# Fitting a minibinder to a CheY-like protein

The surface the binder covers is made of helical segments and neighboring loops, with nonpolar side chains lying among lysines and arginines. It belongs to our target, a putative CheY-like superfamily protein.

Target sequence: MSSITMPPQNFLETAPLWSGEMSHPRNQPYPAHLLDFSILVVEDCATTNKIIHKLLLADSFSNISSVSSGEEAIELLNGMEILPDIILSDWSMGNVDGLQLLEFVRNMTPHCIFIMVTVQDCPEAIMLAKAHHVDGYIVKPVTRRKLIDEIELTVSRLSIEHD

Starting minibinder, 77 residues: SDALDPNPDVAEFPFDVTLQELLNYLKENKKAYGKQGYTVTLEQRGDDLKLRVYDKNGEQVVRYEWRDGKLILYEKN

In silico complex, binder last:
């Protein structure tokens, strides 16, 4: 009778719309100043997570949160009243990888800036992420310059996209 | 004589990670560094340790220094 069955390892493929409610739409304006954007870092390596966090702090971003898995990111996002402006996510993670997280975010809101931060550098991987509507793509190793340049680029597109 | 010696174009800041955390990070990224043509060098002078990362063109993109119990990162702005 029930048609909904969700294998544990394929959670996002089999139950994208379990809730009948609207996804968390973006009902707030973006901050006026770039450095006030809220950033969620999703990275399962604690050292890499800490490095990314410290690089953002060096450029005076002040609203940074971190989680250590795609599952934790989904749980957090489902519970938030105010969604992050930017998600920086690794691709290669446990059960919920970065592409699956991106699909989840896009079903929740089209307005969250999603930047993949990954070792994957081949054109096929980049085109796959673009096909899933990633906003930005940083190939590891991560530097302060790469982070800031990609954040500025993706934020600059917000006003162009709405016209 | 170092491409990332202090100058207006080089950012420098304390890096609040341990040496072991940095080494683990570099080990985890070793395959990606090699695939992209990056090199990592290690230099030790007494109790001071320097880790330098060079891109495929031989340009130093980041240097980590363990100095006086603190880790410091240098990179171009």

All structures and outcomes here are computed predictions, and no binding has been measured. Each design edits the binder and is compared with the template, the best design so far.

## 1. Y25T

Problem: The starting template has no reliable pose, so its contacts are unknown. What happens when Y25T shrinks an aromatic residue in its helix?

Solution: Predicted binding is reduced, and the template stays. The variant has no reliable pose either, so contacts cannot explain the loss.

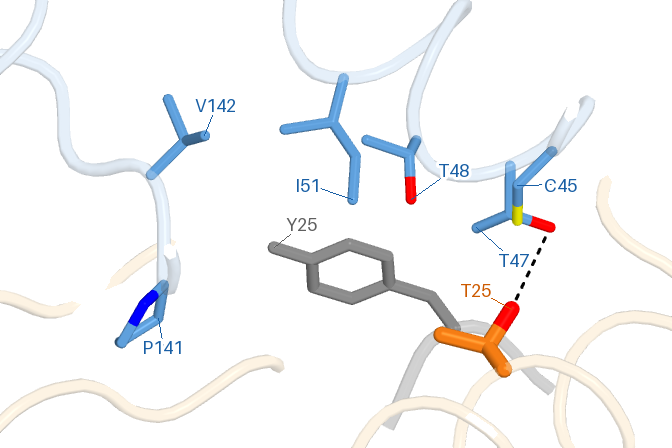
Y25T, with the old side chain gray, the new one orange, and target residues including Thr47, Thr48 and Ile51 blue. Only one of the repeated predictions is pictured each time, with dashes for its possible hydrogen bonds; the text counts only contacts that most of the models share.

## 2. K35E

Problem: K35E reverses a charge on the same helix, its partners unknown. Does that matter?

Solution: Predicted binding is about unchanged. The pose remains uncertain, and the edit is dropped.

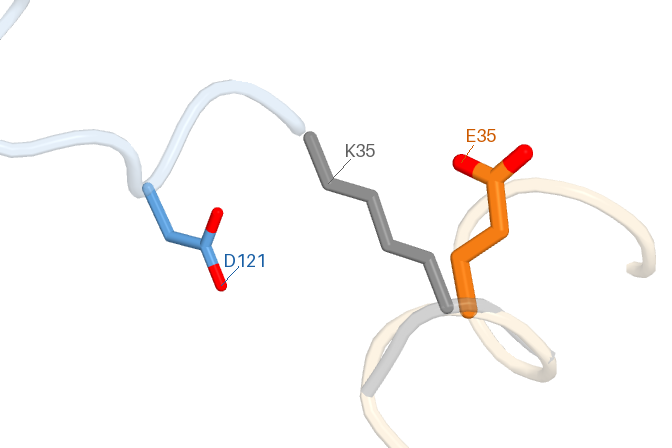
K35E with target Asp121.

## 3. E75R

Problem: What about the opposite reversal, E75R, in the binder's fifth strand?

Solution: The predicted effect is negative. No dependable pose suggests why, and the binder keeps Glu75.

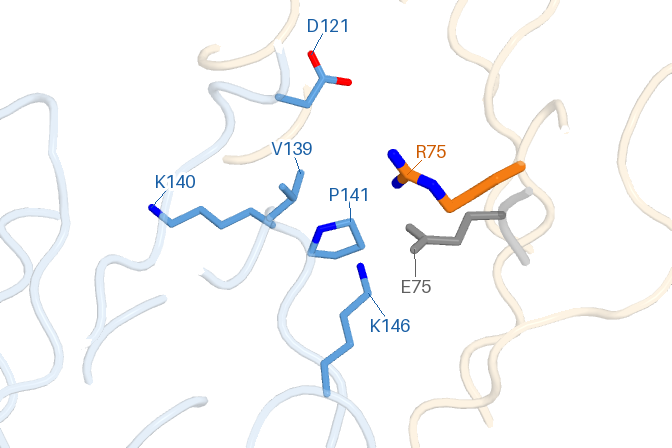
E75R, the old binder overlaid on the new pose, with target Asp121, Lys140 and Lys146.

## 4. F15Q/Y25I/Y38V

Problem: F15Q/Y25I/Y38V removes three aromatic rings, two from loops and one from the helix. How does it fare?

Solution: Predicted binding is reduced, and none is kept. With three edits and no settled pose, the loss cannot be assigned.

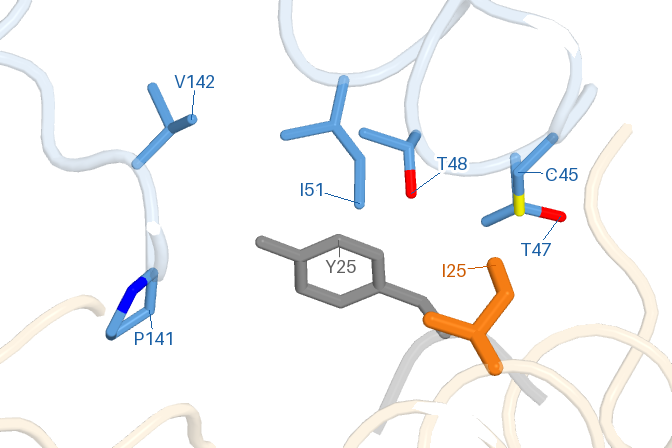
Y25I with target Thr47, Thr48, Ile51 and Pro141.

## 5. N77Q

Problem: N77Q lengthens the binder's terminal side chain by one carbon. What follows?

Solution: The predicted effect is roughly neutral. Gln77 makes no lasting contact with the target, and the template stands.

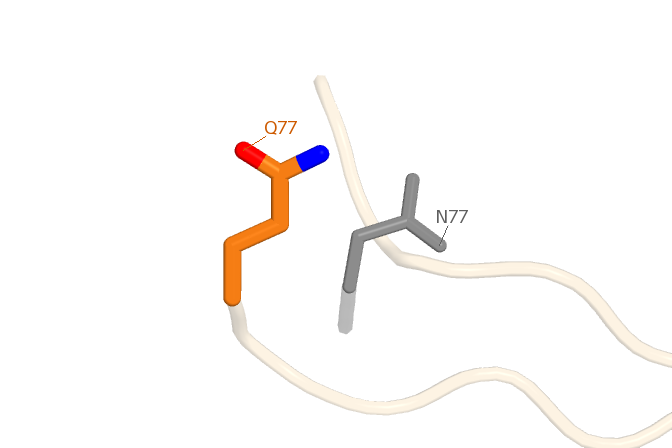
N77Q, the old binder overlaid on the new pose, with no target residue near enough to draw.

## 6. E21R

Problem: E21R turns an acidic position on the binder's helix basic. Which way does the prediction go?

Solution: Predicted binding is reduced, for reasons the uncertain pose leaves open. The edit is set aside.

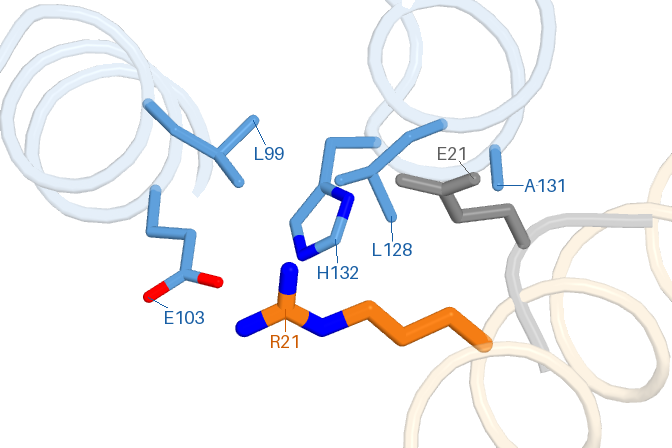
E21R, the old binder overlaid on the new pose, with target Glu103, Leu128 and His132.

## 7. F15V

Problem: F15V trades a loop phenylalanine, its contacts unknown, for a small branched side chain. What is the effect?

Solution: Predicted binding is improved, and this becomes the template. The binder now has a credible pose, with Val15 against target Lys50, Ile51 and Lys54. A compact nonpolar group probably fits the isoleucine and the lysines' hydrocarbon stems better than a ring does.

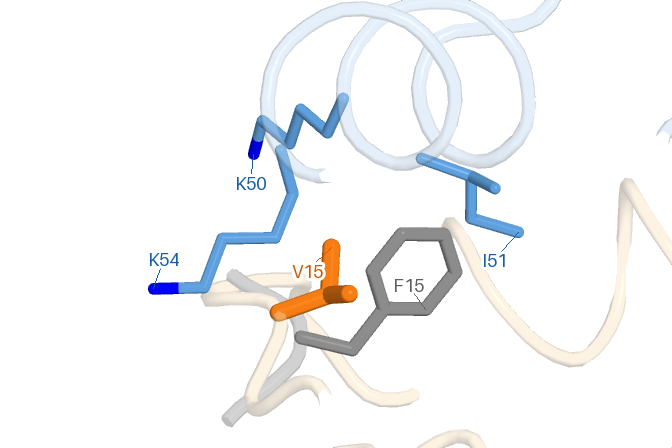
F15V, the old binder overlaid on the new pose, with target Lys50, Ile51 and Lys54.

## 8. Y38F

Problem: Binder Tyr38, in a loop, rests on target Pro141. What happens when Y38F removes its hydroxyl?

Solution: The predicted effect is strongly negative, so tyrosine stays. The pose becomes unreliable. The hydroxyl seems to matter, although the proline contact does not explain why.

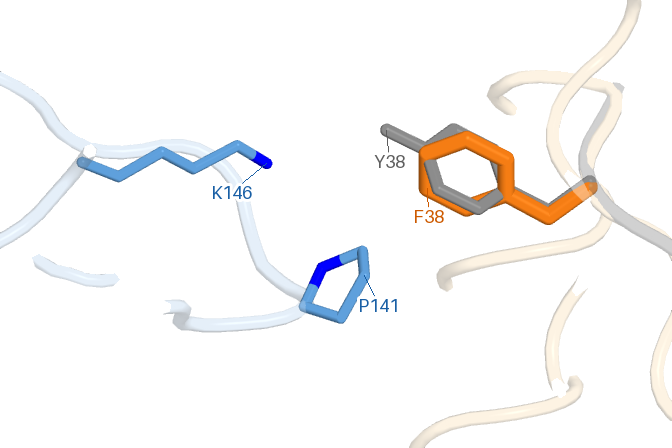
Y38F, overlaid on the template's pose, with target Pro141 and Lys146.

## 9. V15E

Problem: Binder Val15 touches target Lys50, Ile51 and Lys54. How does the negative charge of V15E do there?

Solution: Predicted binding is reduced, and valine is retained. Glu15 finds no steady partner, and the pose shifts. Binder Phe13 leaves target Leu55, Ala58 and Arg144, while it and binder Tyr25 meet target Ile51. Despite the nearby lysines, this position appears to prefer nonpolar packing to charge pairing.

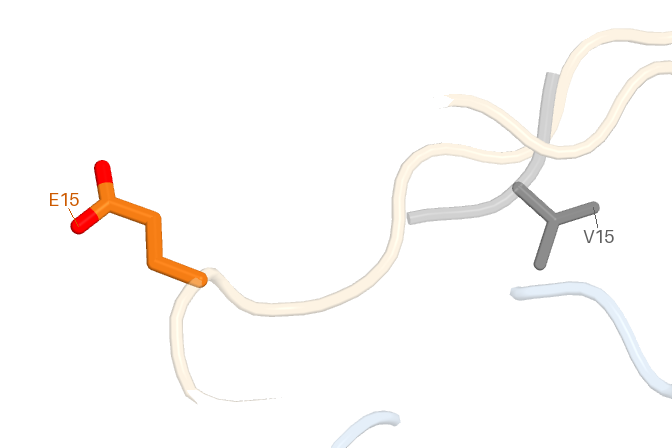
V15E, the old binder overlaid on the new pose, with no target residue near enough to draw.

## 10. Q36D

Problem: Gln36, on the binder's helix, lies against target Asp121. What does the shorter, acidic side chain of Q36D do?

Solution: Predicted binding is greatly reduced, and the edit is discarded. No trustworthy pose remains. Repulsion between the aspartates is a plausible cause, as is lost reach.

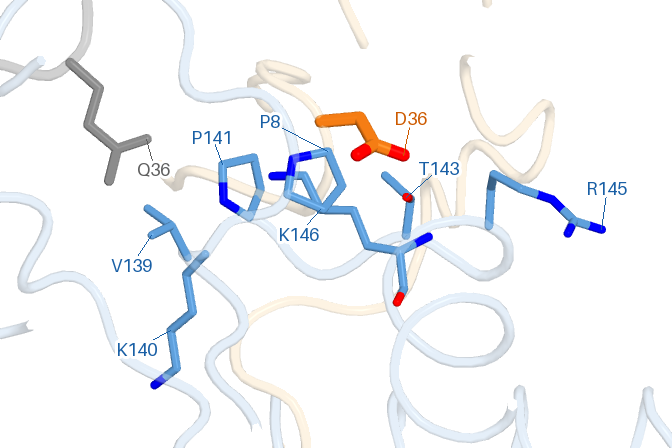
Q36D, overlaid on the template's pose, with target Val139, Lys140 and Pro141.

## 11. F13I/A32L/G34E

Problem: Phe13, in the binder's first strand, touches target Leu55, Ala58 and Arg144. On the binder's helix, Ala32 touches target Val119, and Gly34 has no steady partner. What comes of F13I/A32L/G34E?

Solution: Predicted binding is greatly improved, and all three edits enter the template. In a shifted pose, Ile13 meets target Lys54 and Leu55, while Leu32 spans target Val119, Lys140 and Pro141. Binder Asp9 gains a salt bridge to target Arg145, and binder Tyr25 settles on target Thr48 and Ile51.

In exchange, target Lys54 loses its hydrogen bond to the backbone of binder Pro14 and its contact with binder Val15, and binder Val17 leaves target Lys50. Leucine may fill space that alanine leaves empty, but no single edit can be credited.

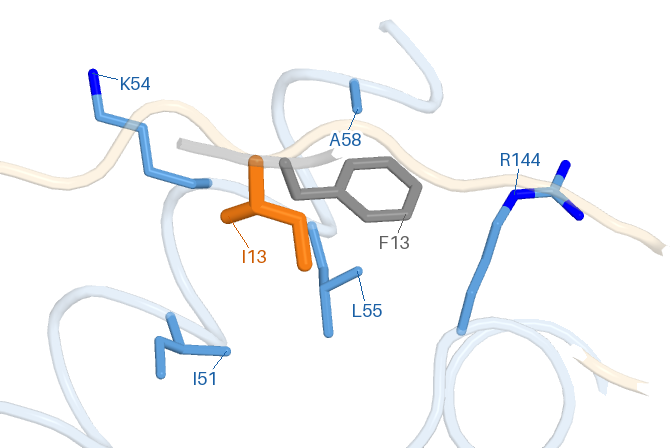
F13I with target Ile51, Lys54, Leu55, Ala58 and Arg144.

## 12. N77Q

Problem: Binder Asn77 now hydrogen-bonds to target Arg145. What does N77Q do in this setting?

Solution: Predicted binding is essentially unchanged, and asparagine stays. Gln77 only grazes the arginine, suggesting that this hydrogen bond contributes little.

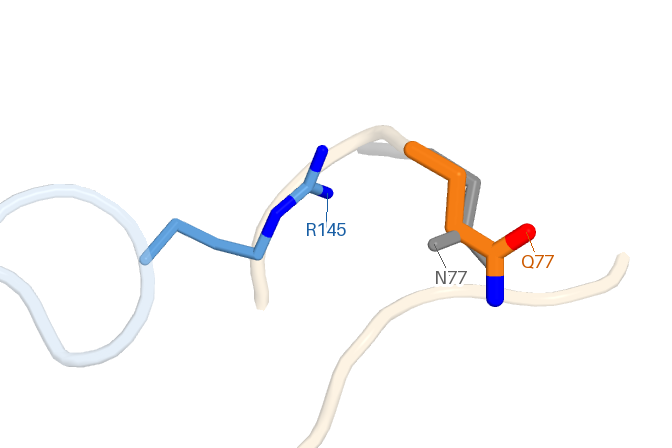
N77Q with target Arg145.

## 13. L22M

Problem: Leu22, on the binder's helix, has no persistent target contact. Does L22M make a difference?

Solution: The predicted effect is positive, and Met22 joins the template. It brushes target Ile51, which binder Ile13 now also reaches, while binder Val15 loses target Lys50. Flexible methionine may help its neighbors settle, since its own faint contact hardly explains the gain.

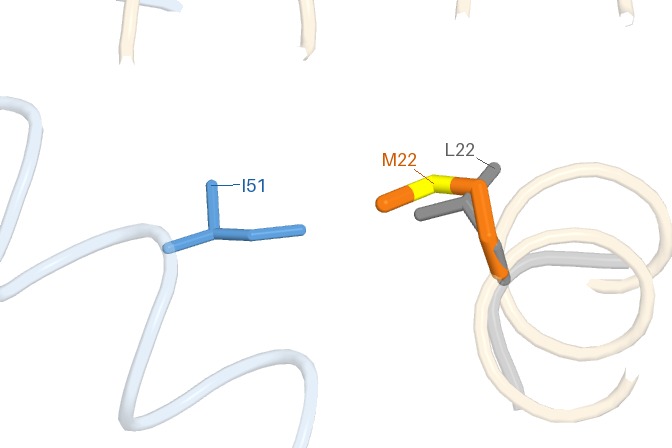
L22M with target Ile51.

## 14. V17F

Problem: Binder Val17, in a loop, sits against target Thr47. How does the larger side chain of V17F fare?

Solution: Predicted binding is reduced, so valine remains. Phe17 reaches target Thr47, Lys50 and Ile51, but binder Val15 loses target Ile51, binder Tyr25 loses target Thr48, and the backbone hydrogen bond from binder Asp16 to target Lys50 disappears. The ring seems to win contacts by displacing its neighbors.

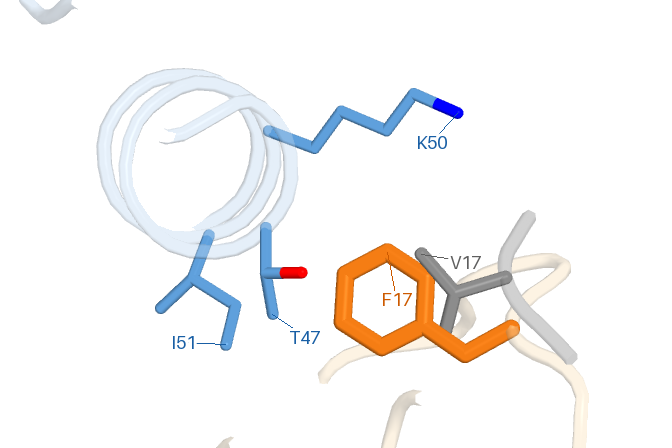
V17F with target Thr47, Lys50 and Ile51.

## 15. L73M

Problem: Leu73, in the binder's fifth strand, contacts target Thr143. What does L73M bring?

Solution: Predicted binding is about unchanged, and the template holds. Met73 touches target Leu55 instead, while binder Glu75 loses a hydrogen bond to the backbone of target Arg144. Gain and loss may cancel.

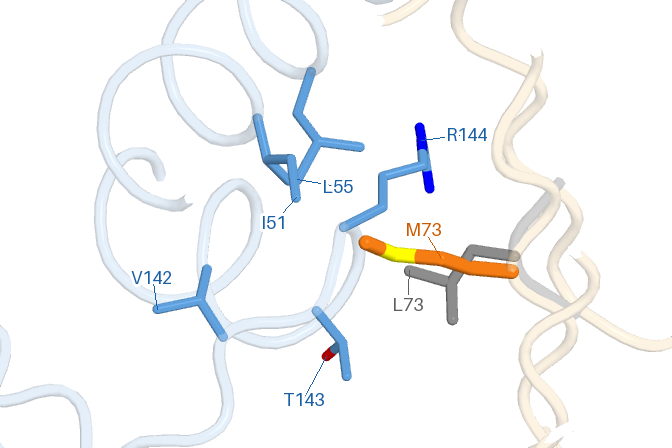
L73M with target Leu55, Thr143 and Arg144.

## 16. D9E/V15E/Y25I

Problem: Binder Asp9 pairs with target Arg145, binder Val15 touches target Ile51, and binder Tyr25 covers target Thr47, Thr48 and Ile51. What results from D9E/V15E/Y25I?

Solution: The predicted effect is strongly negative, and the edits are dropped. The binder can no longer be placed reliably. V15E is unfavorable alone in design 9, and losing the tyrosine ring may add to that, but their shares cannot be separated here.

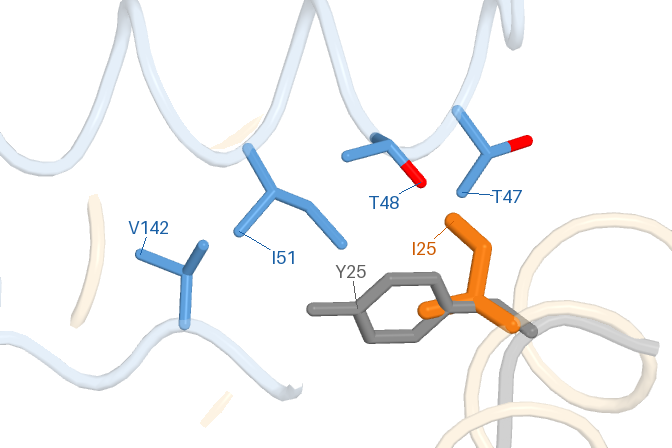
Y25I, overlaid on the template's pose, with target Thr47, Thr48, Ile51 and Val142.

## What the target wants

Design 13 is the best overall. It carries F13I/F15V/L22M/A32L/G34E, and its predicted binding is greatly improved over the start.

Final sequence: SDALDPNPDVAEIPVDVTLQEMLNYLKENKKLYEKQGYTVTLEQRGDDLKLRVYDKNGEQVVRYEWRDGKLILYEKN

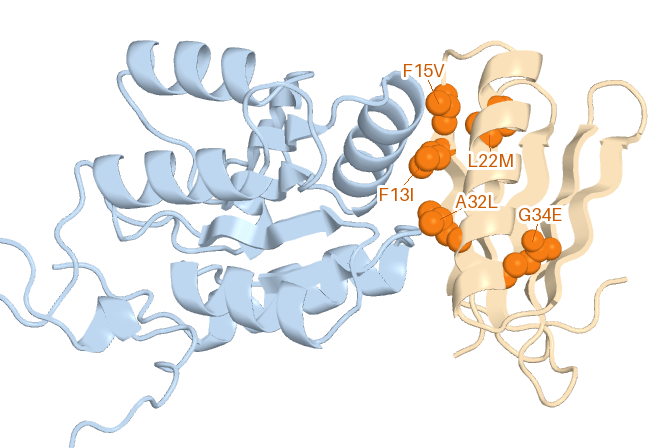
The final complex, target pale blue and binder pale orange, with side chains that differ from the start as orange spheres.

The predictions favor compact nonpolar side chains along the target helix from Thr47 to Leu55. The binder supplies Ile13, Val15 and Val17, supported by the ring of Tyr25, by Leu71 and by flexible Met22. Over the target loops around Val119 and Pro141, the favored design packs Asn29, Leu32 and Tyr33, while its neutral Gln36 hydrogen-bonds to the backbone of target Lys140. Along target Thr143 to Arg145, it offers acids: Asp9 for a salt bridge and Glu75 for hydrogen bonds.

In the binder, the predictions argue against phenylalanine at 15 or 17, glutamate at 15, aspartate at 36, arginine at 21 or 75, and giving up the tyrosine at 25 or 38.